Student: The target is a CopG family ribbon-helix-helix protein from an Acidobacteriota bacterium: MPGDQLRNRTVGSKMTESEYEQLVAVAERDGLTLGEWCREVLLAQASTTEGTKPIATEQTLLAEVMALRTILLNALFKLAQGAVLTTEELDRLIEQADGERFERAQERVAEVPTGGRS

The starting antibody Fv, numbered sequentially along each chain, is: VH: EVQLVESGGGLVQPGGSLRLSCAASEFISKYAFMSWVRQAPGKGLEWVSVIYGVGWTEYADSVKGRFTISRDSSKNTLYLQMNSLRAEDTAVYYCARVTKYNALAYWGQGTLVTVSS VL: DIQMTQPPSPLFASVGDRVTITCRASQSISDYLAWYQQKPGKAPKLLIYKADTLESGVPSRFSGSGSETEFTLTISSLQPDDFATYYCQQNYLTPWTFGQGTKVEIK

Folding the sequences together gives this model.
């Protein structure tokens, strides 16, 4: 496969001194030269471009799960306390849960550690 | 016995804001139903808001859009954020624990909010 | 909104009287009706929930009855401690609403 394994083109960008030092430090933590690190990150980003911008399906699924969780738990607590859940109240609960579902999903994502060790 | 203590009341001008707090003397489940009820001087009781187990809130029409009920379970505290206050919001504000059949079984002592020019 | 109507204040009574306070709902609330007692400068106190169920620690001279739209609080033999204002509240559907209150005063 001639040509397709050769690394004979360069991609470059101008950085401030502070930006450059930051990238060097990250590459060193990963045991890579800056060039190796940049190549790996850029290719990973390129192959996952759909996944780095809104993971719309995953976000929508999590939002639907959050809405279901809100509706189910509030209904169960109402029943457990002997309180009536009228159809009018259920409609308002569903409307509120649906209206908040993406915000609730974002809060759940923000609760997940970013992969650092503590 | 559960004790509820409101604070944060005071004198405020129309259009102003206040945040009321309600602290419980004993642990209250983060899923507990809690409510605010107010009483204008010399008048009857008026329900203001309820927070149910998981994020579900309801408001009286007179306060909807201006007041926000919330809680911080780590602090065992219920809040009422009151914005765009009007003279008709002048009242003693009680927090209460909602128990079986939506009854208000435990009440705080109340905190006075006065909205006046 | 569900409107709750109580008799006008005051209601005059003597110690030992049987006192009856009515409460009417503008629509059916099943049995989701509570009664509260309030004395000047104090928070309300729950007496009865679910129309007829006495809250723990409340004297047995208090009783409740009714369903749907008409409800009654009864004090079988009025005591000096019972001079207060009494509120009914529907808690069937938000906004939960109170009656305007009925003050029981000494005759």
């Amino acid at each position: 496969m001639p040509g397709d394994q050769l690394r004979n083109r360069t991609v470059g960008s101008k950085m401030t001194e502070s930006e450059y030092e930051q990238l060097v430090a990250v590459a060193e933590r990963d045991g890579l030269t800056l060039g190796e690190w940049c190549r790996e990150v850029l290719l990973a980003q390129a192959s996952t471009t759909e996944g780095t911008k809104p993971i719309a399906t995953e976000q929508t699924l999590l939002a639907e799960v959050m809405a279901l969780r809100t509706i189910l738990l509030n209904a169960l607590f109402k029943l457990a306390q002997g309180a009536v859940l009228t159809t009018e109240e259920l409609d308002r609960l569903i409307e509120q849960a649906d209206g908040e579902r993406f915000e609730r999903a974002q809060e759940r994502v923000a609760e997940v550690p970013t992969g650092g060790r503590s | 016995e559960v004790q509820l203590v409101e604070s944060g009341g005071g004198l405020v001008q129309p259009g102003g804001s206040l945040r009321l707090s309600c602290a419980a003397s004993e642990f209250i489940s983060k899923y507990a139903f809690m409510s605010w009820v107010r009483q204008a001087p010399g008048k009857g009781l008026e329900w203001v808001s309820v927070i149910y187990g998981v994020g579900w809130t309801e408001y009286a029409d007179s306060v909807k859009g201006r007041f926000t009920i919330s809680r911080d379970s780590s602090k065992n505290t219920l809040y009422l954020q009151m914005n765009s206050l009007r003279a008709e919001d002048t009242a003693v504000y009680y927090c209460a624990r909602v128990t079986k059949y939506n009854a208000l079984a435990y009440w705080g002592q109340g905190t006075l909010v006065t909205v006046s020019s | 909104d569900i409107q709750m109507t109580q008799p006008p204040s005051p209601l005059f009574a003597s110690v030992g009287d049987r006192v009856t306070i009515t409460c009417r709902a503008s629509q059916s609330i099943s049995d989701y009706l509570a009664w509260y007692q309030q004395k000047p400068g104090k928070a309300p106190k729950l007496l009865i929930y679910k129309a007829d169920t006495l809250e723990s620690g409340v004297p047995s001279r208090f009783s409740g009855s009714g369903s749907e739209t008409e409800f009654t609080l009864t004090i079988s033999s009025l005591q000096p401690d019972d001079f207060a204002t009494y509120y009914c509240q529907q808690n069937y559907l938000t906004p939960w609403t109170f009656g305007q209150g009925t003050k029981v005063e000494i005759k």

Tutor: All structures and binding outcomes here come from computational prediction, not measurement.

Student: H:Asn102 in CDR-H3 only grazes the target's Lys78 and Ala83. If we make H:Asn102Gln, do we lose affinity?

Tutor: No, predicted affinity is kept. The longer glutamine rests against Ala83, apparently adding little. The parent sequence stays.

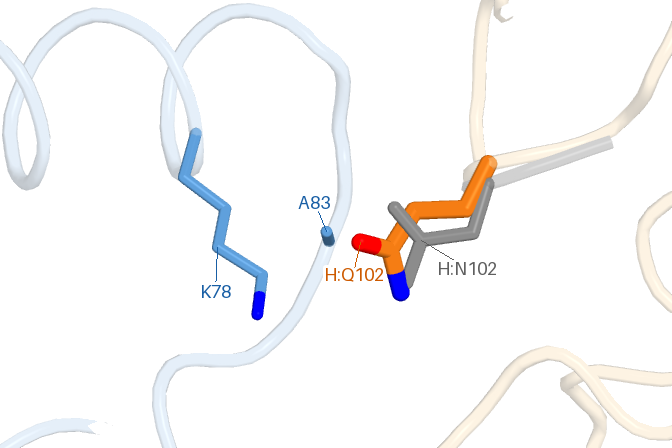
H:Asn102Gln near target Lys78 and Ala83, with the old side chain gray, the new one orange and target residues blue. Throughout, dashed lines are the polar contacts of just the one model drawn; the text follows the consensus of the predictions, so the two can differ.

Student: H:Phe33 in CDR-H1 packs against target Phe77, Lys78 and Gln81. L:Tyr32 in CDR-L1 contacts the target's Gly82–Val84 loop, hydrogen-bonding to its backbone. Should H:Phe33Tyr + L:Tyr32Phe be avoided?

Tutor: Yes, predicted binding drops. H:Tyr33 bonds to Lys78's backbone, but it and H:Tyr52 no longer pack on that residue. L:Phe32, lacking a hydroxyl, loses the loop hydrogen bonds. Either mutation could be responsible.

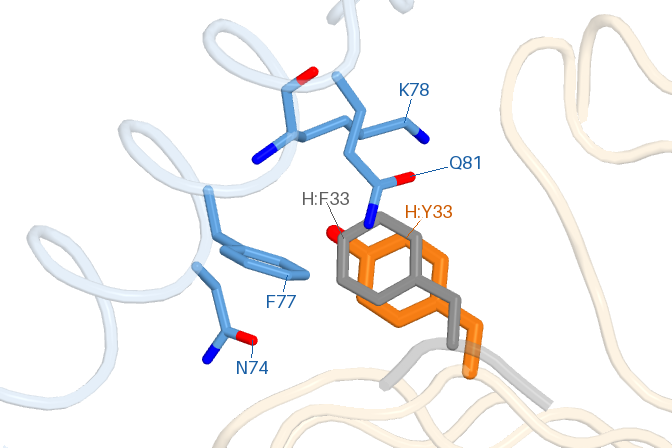
H:Phe33Tyr with target Asn74, Phe77, Lys78 and Gln81.

Student: H:Tyr31 lies against target Phe77, and H:Glu58 in CDR-H2 forms a salt bridge with target Arg92. After H:Tyr31Arg + H:Glu58Arg, does the binder attach better?

Tutor: No, it is predicted to attach far less well, with no reliable binding arrangement. Plausibly, losing an aromatic contact and facing Arg92 with a positive charge both hurt.

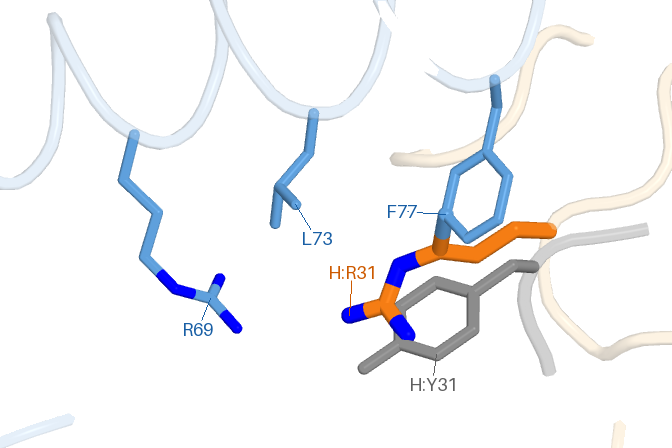
H:Tyr31Arg with target Arg69, Leu73 and Phe77.

Student: H:Tyr101 touches target Gly82 and makes a backbone-to-backbone hydrogen bond with Gln81. L:Tyr92 in CDR-L3 covers target Val84 and Thr86. Weaker or stronger: the binder with H:Tyr101Asp + L:Tyr92Phe?

Tutor: Neither, in the prediction, so the parent sequence stays. Aspartate loses the Gly82 contact but keeps the backbone bond, while phenylalanine preserves the packing. That hydroxyl seems dispensable.

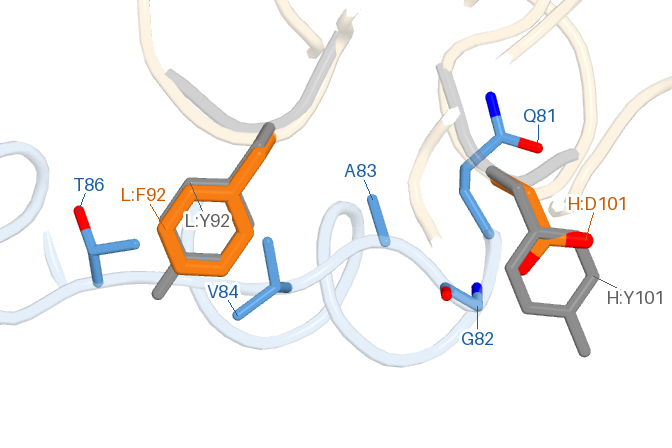
L:Tyr92Phe + H:Tyr101Asp with target Gln81, Gly82, Ala83, Val84 and Thr86.

Student: H:Phe33 sits on target Phe77, Lys78 and Gln81, while H:Gly55 skims Gln96 and Glu100. What is the impact of H:Phe33Leu + H:Gly55Ile?

Tutor: Predicted binding strength falls sharply, and the complex cannot be modelled with confidence. Leucine may fill the ring's space poorly, or branched isoleucine may strain CDR-H2.

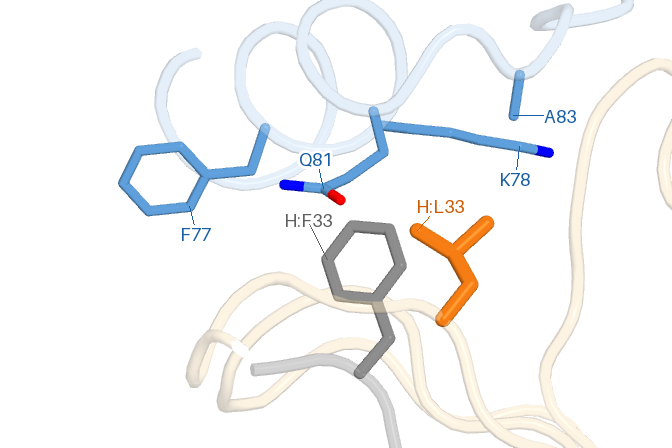
H:Phe33Leu with target Phe77, Lys78, Gln81 and Ala83.

Student: H:Thr57 hydrogen-bonds to target Gln96, and L:Glu55 in CDR-L2 has no lasting target contact. If we make H:Thr57Arg + L:Glu55Gln, do we lose affinity?

Tutor: No, we gain predicted affinity, and this candidate becomes the parent sequence. Arginine keeps the backbone bond to Gln96 and reaches target Glu100 for a salt bridge, while H:Val54 gains packing on Phe77. L:Gln55 still makes no steady contact, so the bridge is the likelier explanation, though it isn't tested alone.

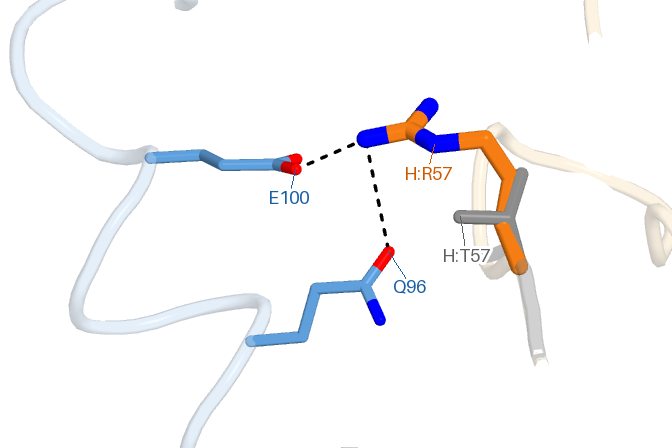
H:Thr57Arg with target Gln96 and Glu100.

Student: L:Leu93 presses against target Glu88 and Glu89. Should L:Leu93Ser be avoided?

Tutor: No, it boosts predicted binding and is carried forward. Serine only brushes Thr86 and Glu89, but neighbouring L:Thr94 gains a backbone hydrogen bond to Glu89. Removing a greasy side chain from this acidic patch probably lets the polar groups meet.

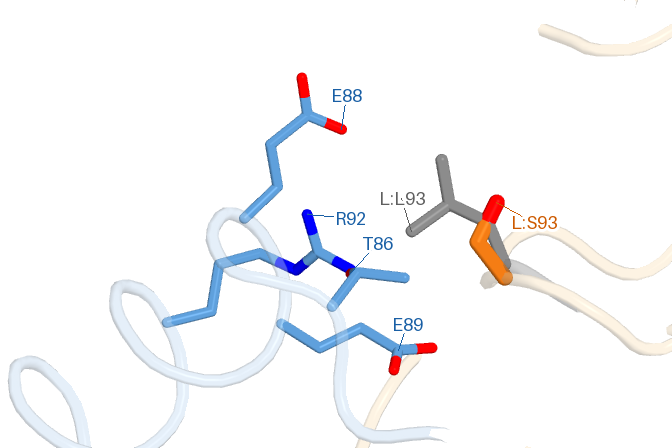
L:Leu93Ser with target Thr86, Glu88, Glu89 and Arg92.

Student: H:Gly55 now just grazes target Gln96. After H:Gly55Lys, does the binder attach better?

Tutor: No, it is modelled to attach about as before, and the parent sequence stays. Lysine forms a salt bridge with target Glu107 but lies against positively charged Arg104, so attraction and repulsion may cancel.

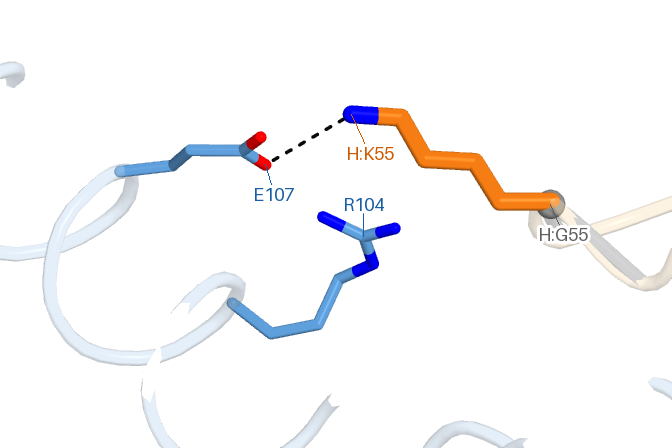
H:Gly55Lys with target Arg104 and Glu107.

Student: H:Arg57 bonds to target Gln96 and pairs with Glu100, close to Arg104. H:Tyr101 contacts Gln81 and Gly82. Weaker or stronger with H:Arg57Tyr + H:Tyr101Val?

Tutor: Weaker, by prediction. H:Tyr57 packs on both Gln96 and Glu100, but offers a hydrogen bond in place of the salt bridge. H:Val101 loses the backbone bond to Gln81, and the L:Thr94 bond to Glu89 disappears. Any of these losses could contribute.

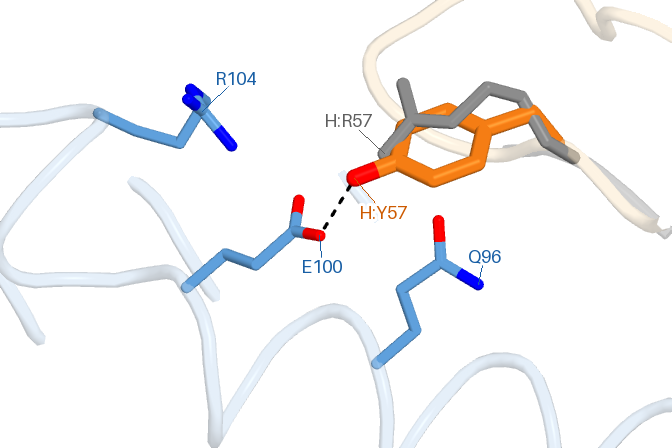
H:Arg57Tyr with target Gln96, Glu100 and Arg104.

Student: H:Trp56 spans target Asn74, Lys78, Leu85, Glu89 and Leu93, and H:Phe33 covers Phe77, Lys78 and Gln81. What is the impact of H:Phe33Pro + H:Trp56Phe?

Tutor: Computed binding strength decreases. Proline makes no lasting contact, and H:Phe56 shifts to Arg92, Leu93 and Gln96. Both smaller residues leave the surface around Lys78 less covered, a likely cost.

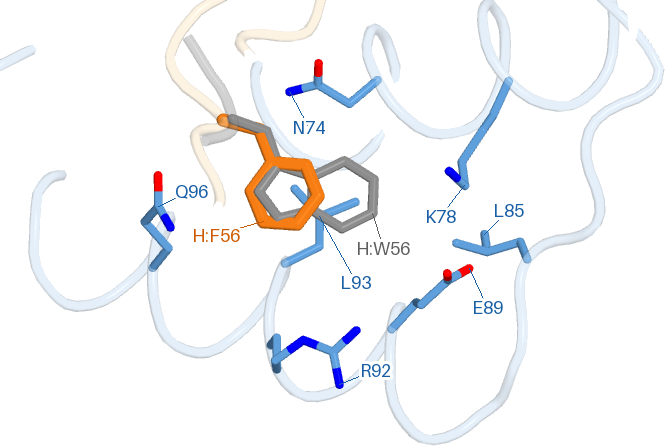
H:Trp56Phe with target Asn74, Lys78, Leu85, Glu89, Arg92, Leu93 and Gln96.

Student: H:Tyr52 leans on target Lys78, and H:Gly55 hardly reaches Gln96. If we make H:Tyr52Asp + H:Gly55Met, do we lose affinity?

Tutor: Yes, predicted affinity falls steeply. Aspartate forms no salt bridge with Lys78, and methionine adds little contact. H:Gly53 and H:Val54 lose their backbone hydrogen bonds to target Asn74, suggesting that CDR-H2 is unseated.

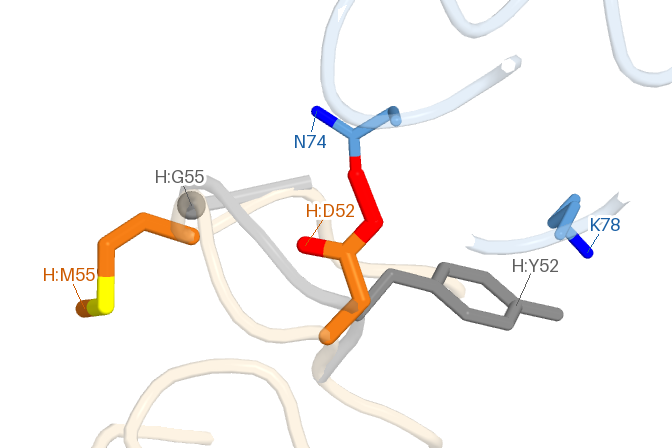
H:Tyr52Asp + H:Gly55Met with target Asn74 and Lys78.

Student: H:Tyr31 rests on target Phe77, and H:Asn102 lightly touches Lys78 and Ala83. Should H:Tyr31Gln + H:Asn102Tyr be avoided?

Tutor: Yes, predicted binding drops a long way. H:Gln31 still meets Phe77, and H:Tyr102 packs on Lys78 and Ala83. Elsewhere, L:Tyr32 loses its bond to Val84, and H:Glu58 sits near like-charged Glu89. The bulky tyrosine may shift the fit, but the contacts don't fully explain so large a loss.

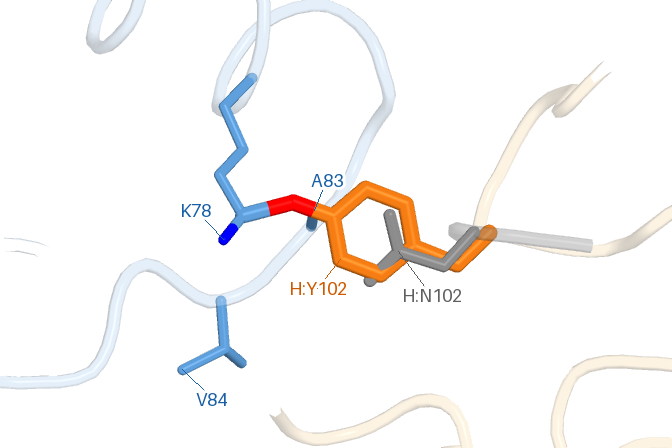
H:Asn102Tyr with target Lys78, Ala83 and Val84.

Student: H:Asn102 grazes target Lys78 and Ala83, as L:Ser93 does Thr86 and Glu89. After H:Asn102Gln + L:Ser93Gly, does the binder attach better?

Tutor: Yes, it is predicted to attach better, making this the parent sequence. Glutamine packs on Ala83, and L:Thr94 adds another hydrogen bond to Glu89. L:Tyr32 trades its Val84 bond for packing on Gly82. Since H:Asn102Gln alone is neutral in the starting sequence, glycine may be giving CDR-L3 room to settle, or the two may cooperate.

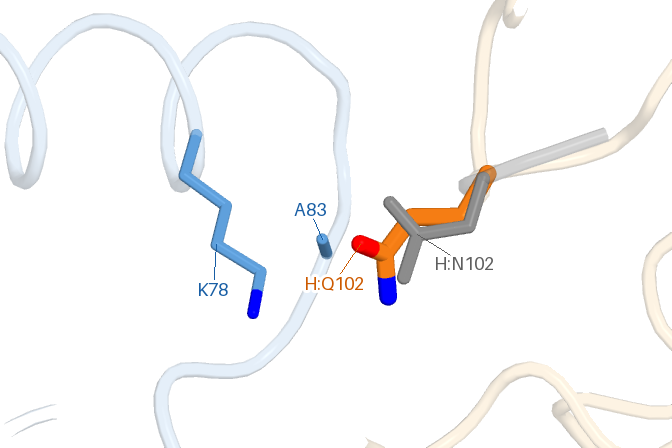
H:Asn102Gln with target Lys78 and Ala83.

Student: L:Tyr32 now packs along target Gly82–Val84 and bonds to Gly82's backbone. H:Phe33 retains its usual contacts. Weaker or stronger with H:Phe33Tyr + L:Tyr32Asn?

Tutor: The prediction is weaker. Short asparagine scarcely reaches Val84. H:Tyr33 again bonds to Lys78's backbone, while H:Tyr52 and H:Trp56 lose their packing on Lys78. The added hydroxyl may disturb that cluster, but both candidates carrying it also remove L:Tyr32.

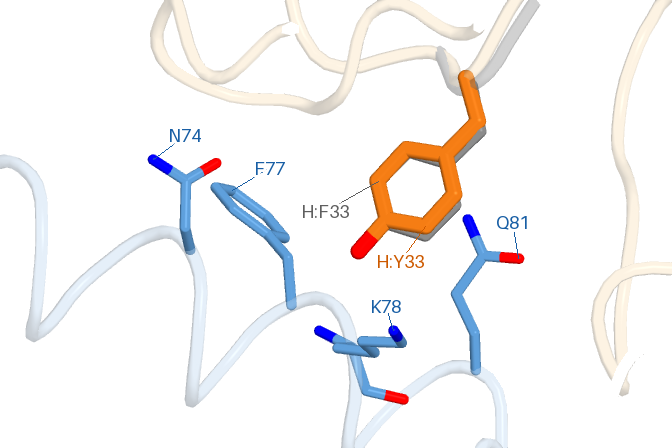
H:Phe33Tyr with target Asn74, Phe77, Lys78 and Gln81.

Student: H:Phe33 and H:Tyr101 both contact target Gln81. What is the impact of H:Phe33Asp + H:Tyr101Thr?

Tutor: Predicted binding strength decreases greatly. Threonine preserves the Gln81 backbone bond and Gly82 packing. Aspartate hydrogen-bonds to Gln81 but abandons Phe77 and Lys78, so swapping the ring for a charge is the likelier cause.

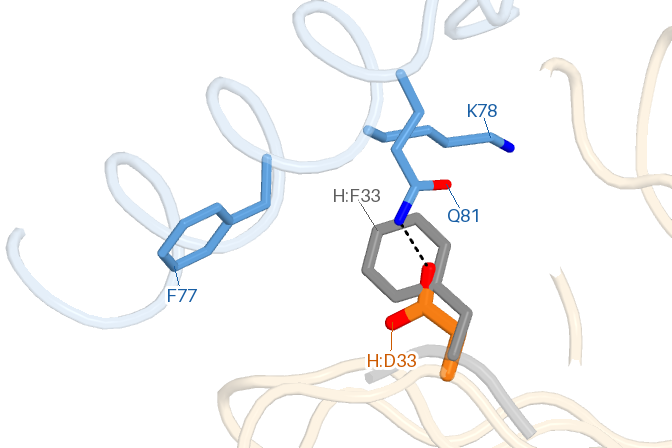
H:Phe33Asp with target Phe77, Lys78 and Gln81.

Student: H:Tyr31 and H:Phe33 both pack on target Phe77. If we make H:Tyr31Gly + H:Phe33Leu, do we lose affinity?

Tutor: Yes, modelled affinity falls. Both replacements merely brush Gln81, so the probable cost is losing their hold on Phe77.

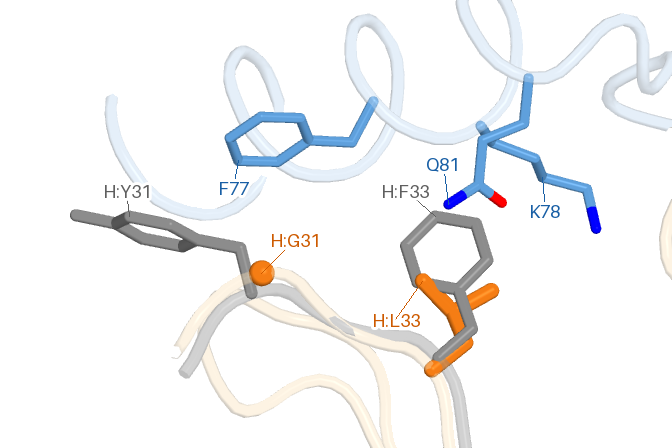
H:Phe33Leu + H:Tyr31Gly with target Phe77, Lys78 and Gln81.

Student: Which sequence comes out best overall?

Tutor: It carries H:Thr57Arg + H:Asn102Gln + L:Glu55Gln + L:Leu93Gly and is predicted to bind far better than the start, with a confidently modelled interface: VH: EVQLVESGGGLVQPGGSLRLSCAASEFISKYAFMSWVRQAPGKGLEWVSVIYGVGWREYADSVKGRFTISRDSSKNTLYLQMNSLRAEDTAVYYCARVTKYQALAYWGQGTLVTVSS VL: DIQMTQPPSPLFASVGDRVTITCRASQSISDYLAWYQQKPGKAPKLLIYKADTLQSGVPSRFSGSGSETEFTLTISSLQPDDFATYYCQQNYGTPWTFGQGTKVEIK

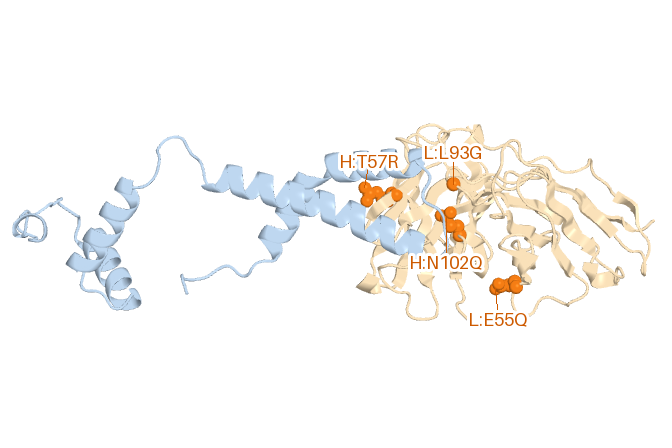
The final complex, with the target pale blue, the binder pale orange and side chains differing from the start as orange spheres.

Student: What does this target want from a binder?

Tutor: The predictions favor aromatic cover around the target's Phe77 and Lys78, from H:Tyr31, H:Phe33, H:Tyr52 and H:Trp56, with the CDR-H2 backbone bonded to Asn74. Every candidate replacing one of these rings fares worse, though always with a second mutation present.

On the target's Gly82–Thr86 loop, they favor L:Tyr32 with its hydroxyl, a ring at L:92 and a moderate side chain such as glutamine at H:102. At H:101, the backbone bond to Gln81 seems more important than the ring.

Along the next target helix, they favor matched charges, H:Glu58 to Arg92 and H:Arg57 to Glu100, and a tiny residue at L:93 so that L:Thr94 can bond to Glu89 as well as Arg92. They argue against trading the central rings for small or charged residues, placing a positive charge opposite Arg92, or putting hydrophobic bulk against Glu88 and Glu89.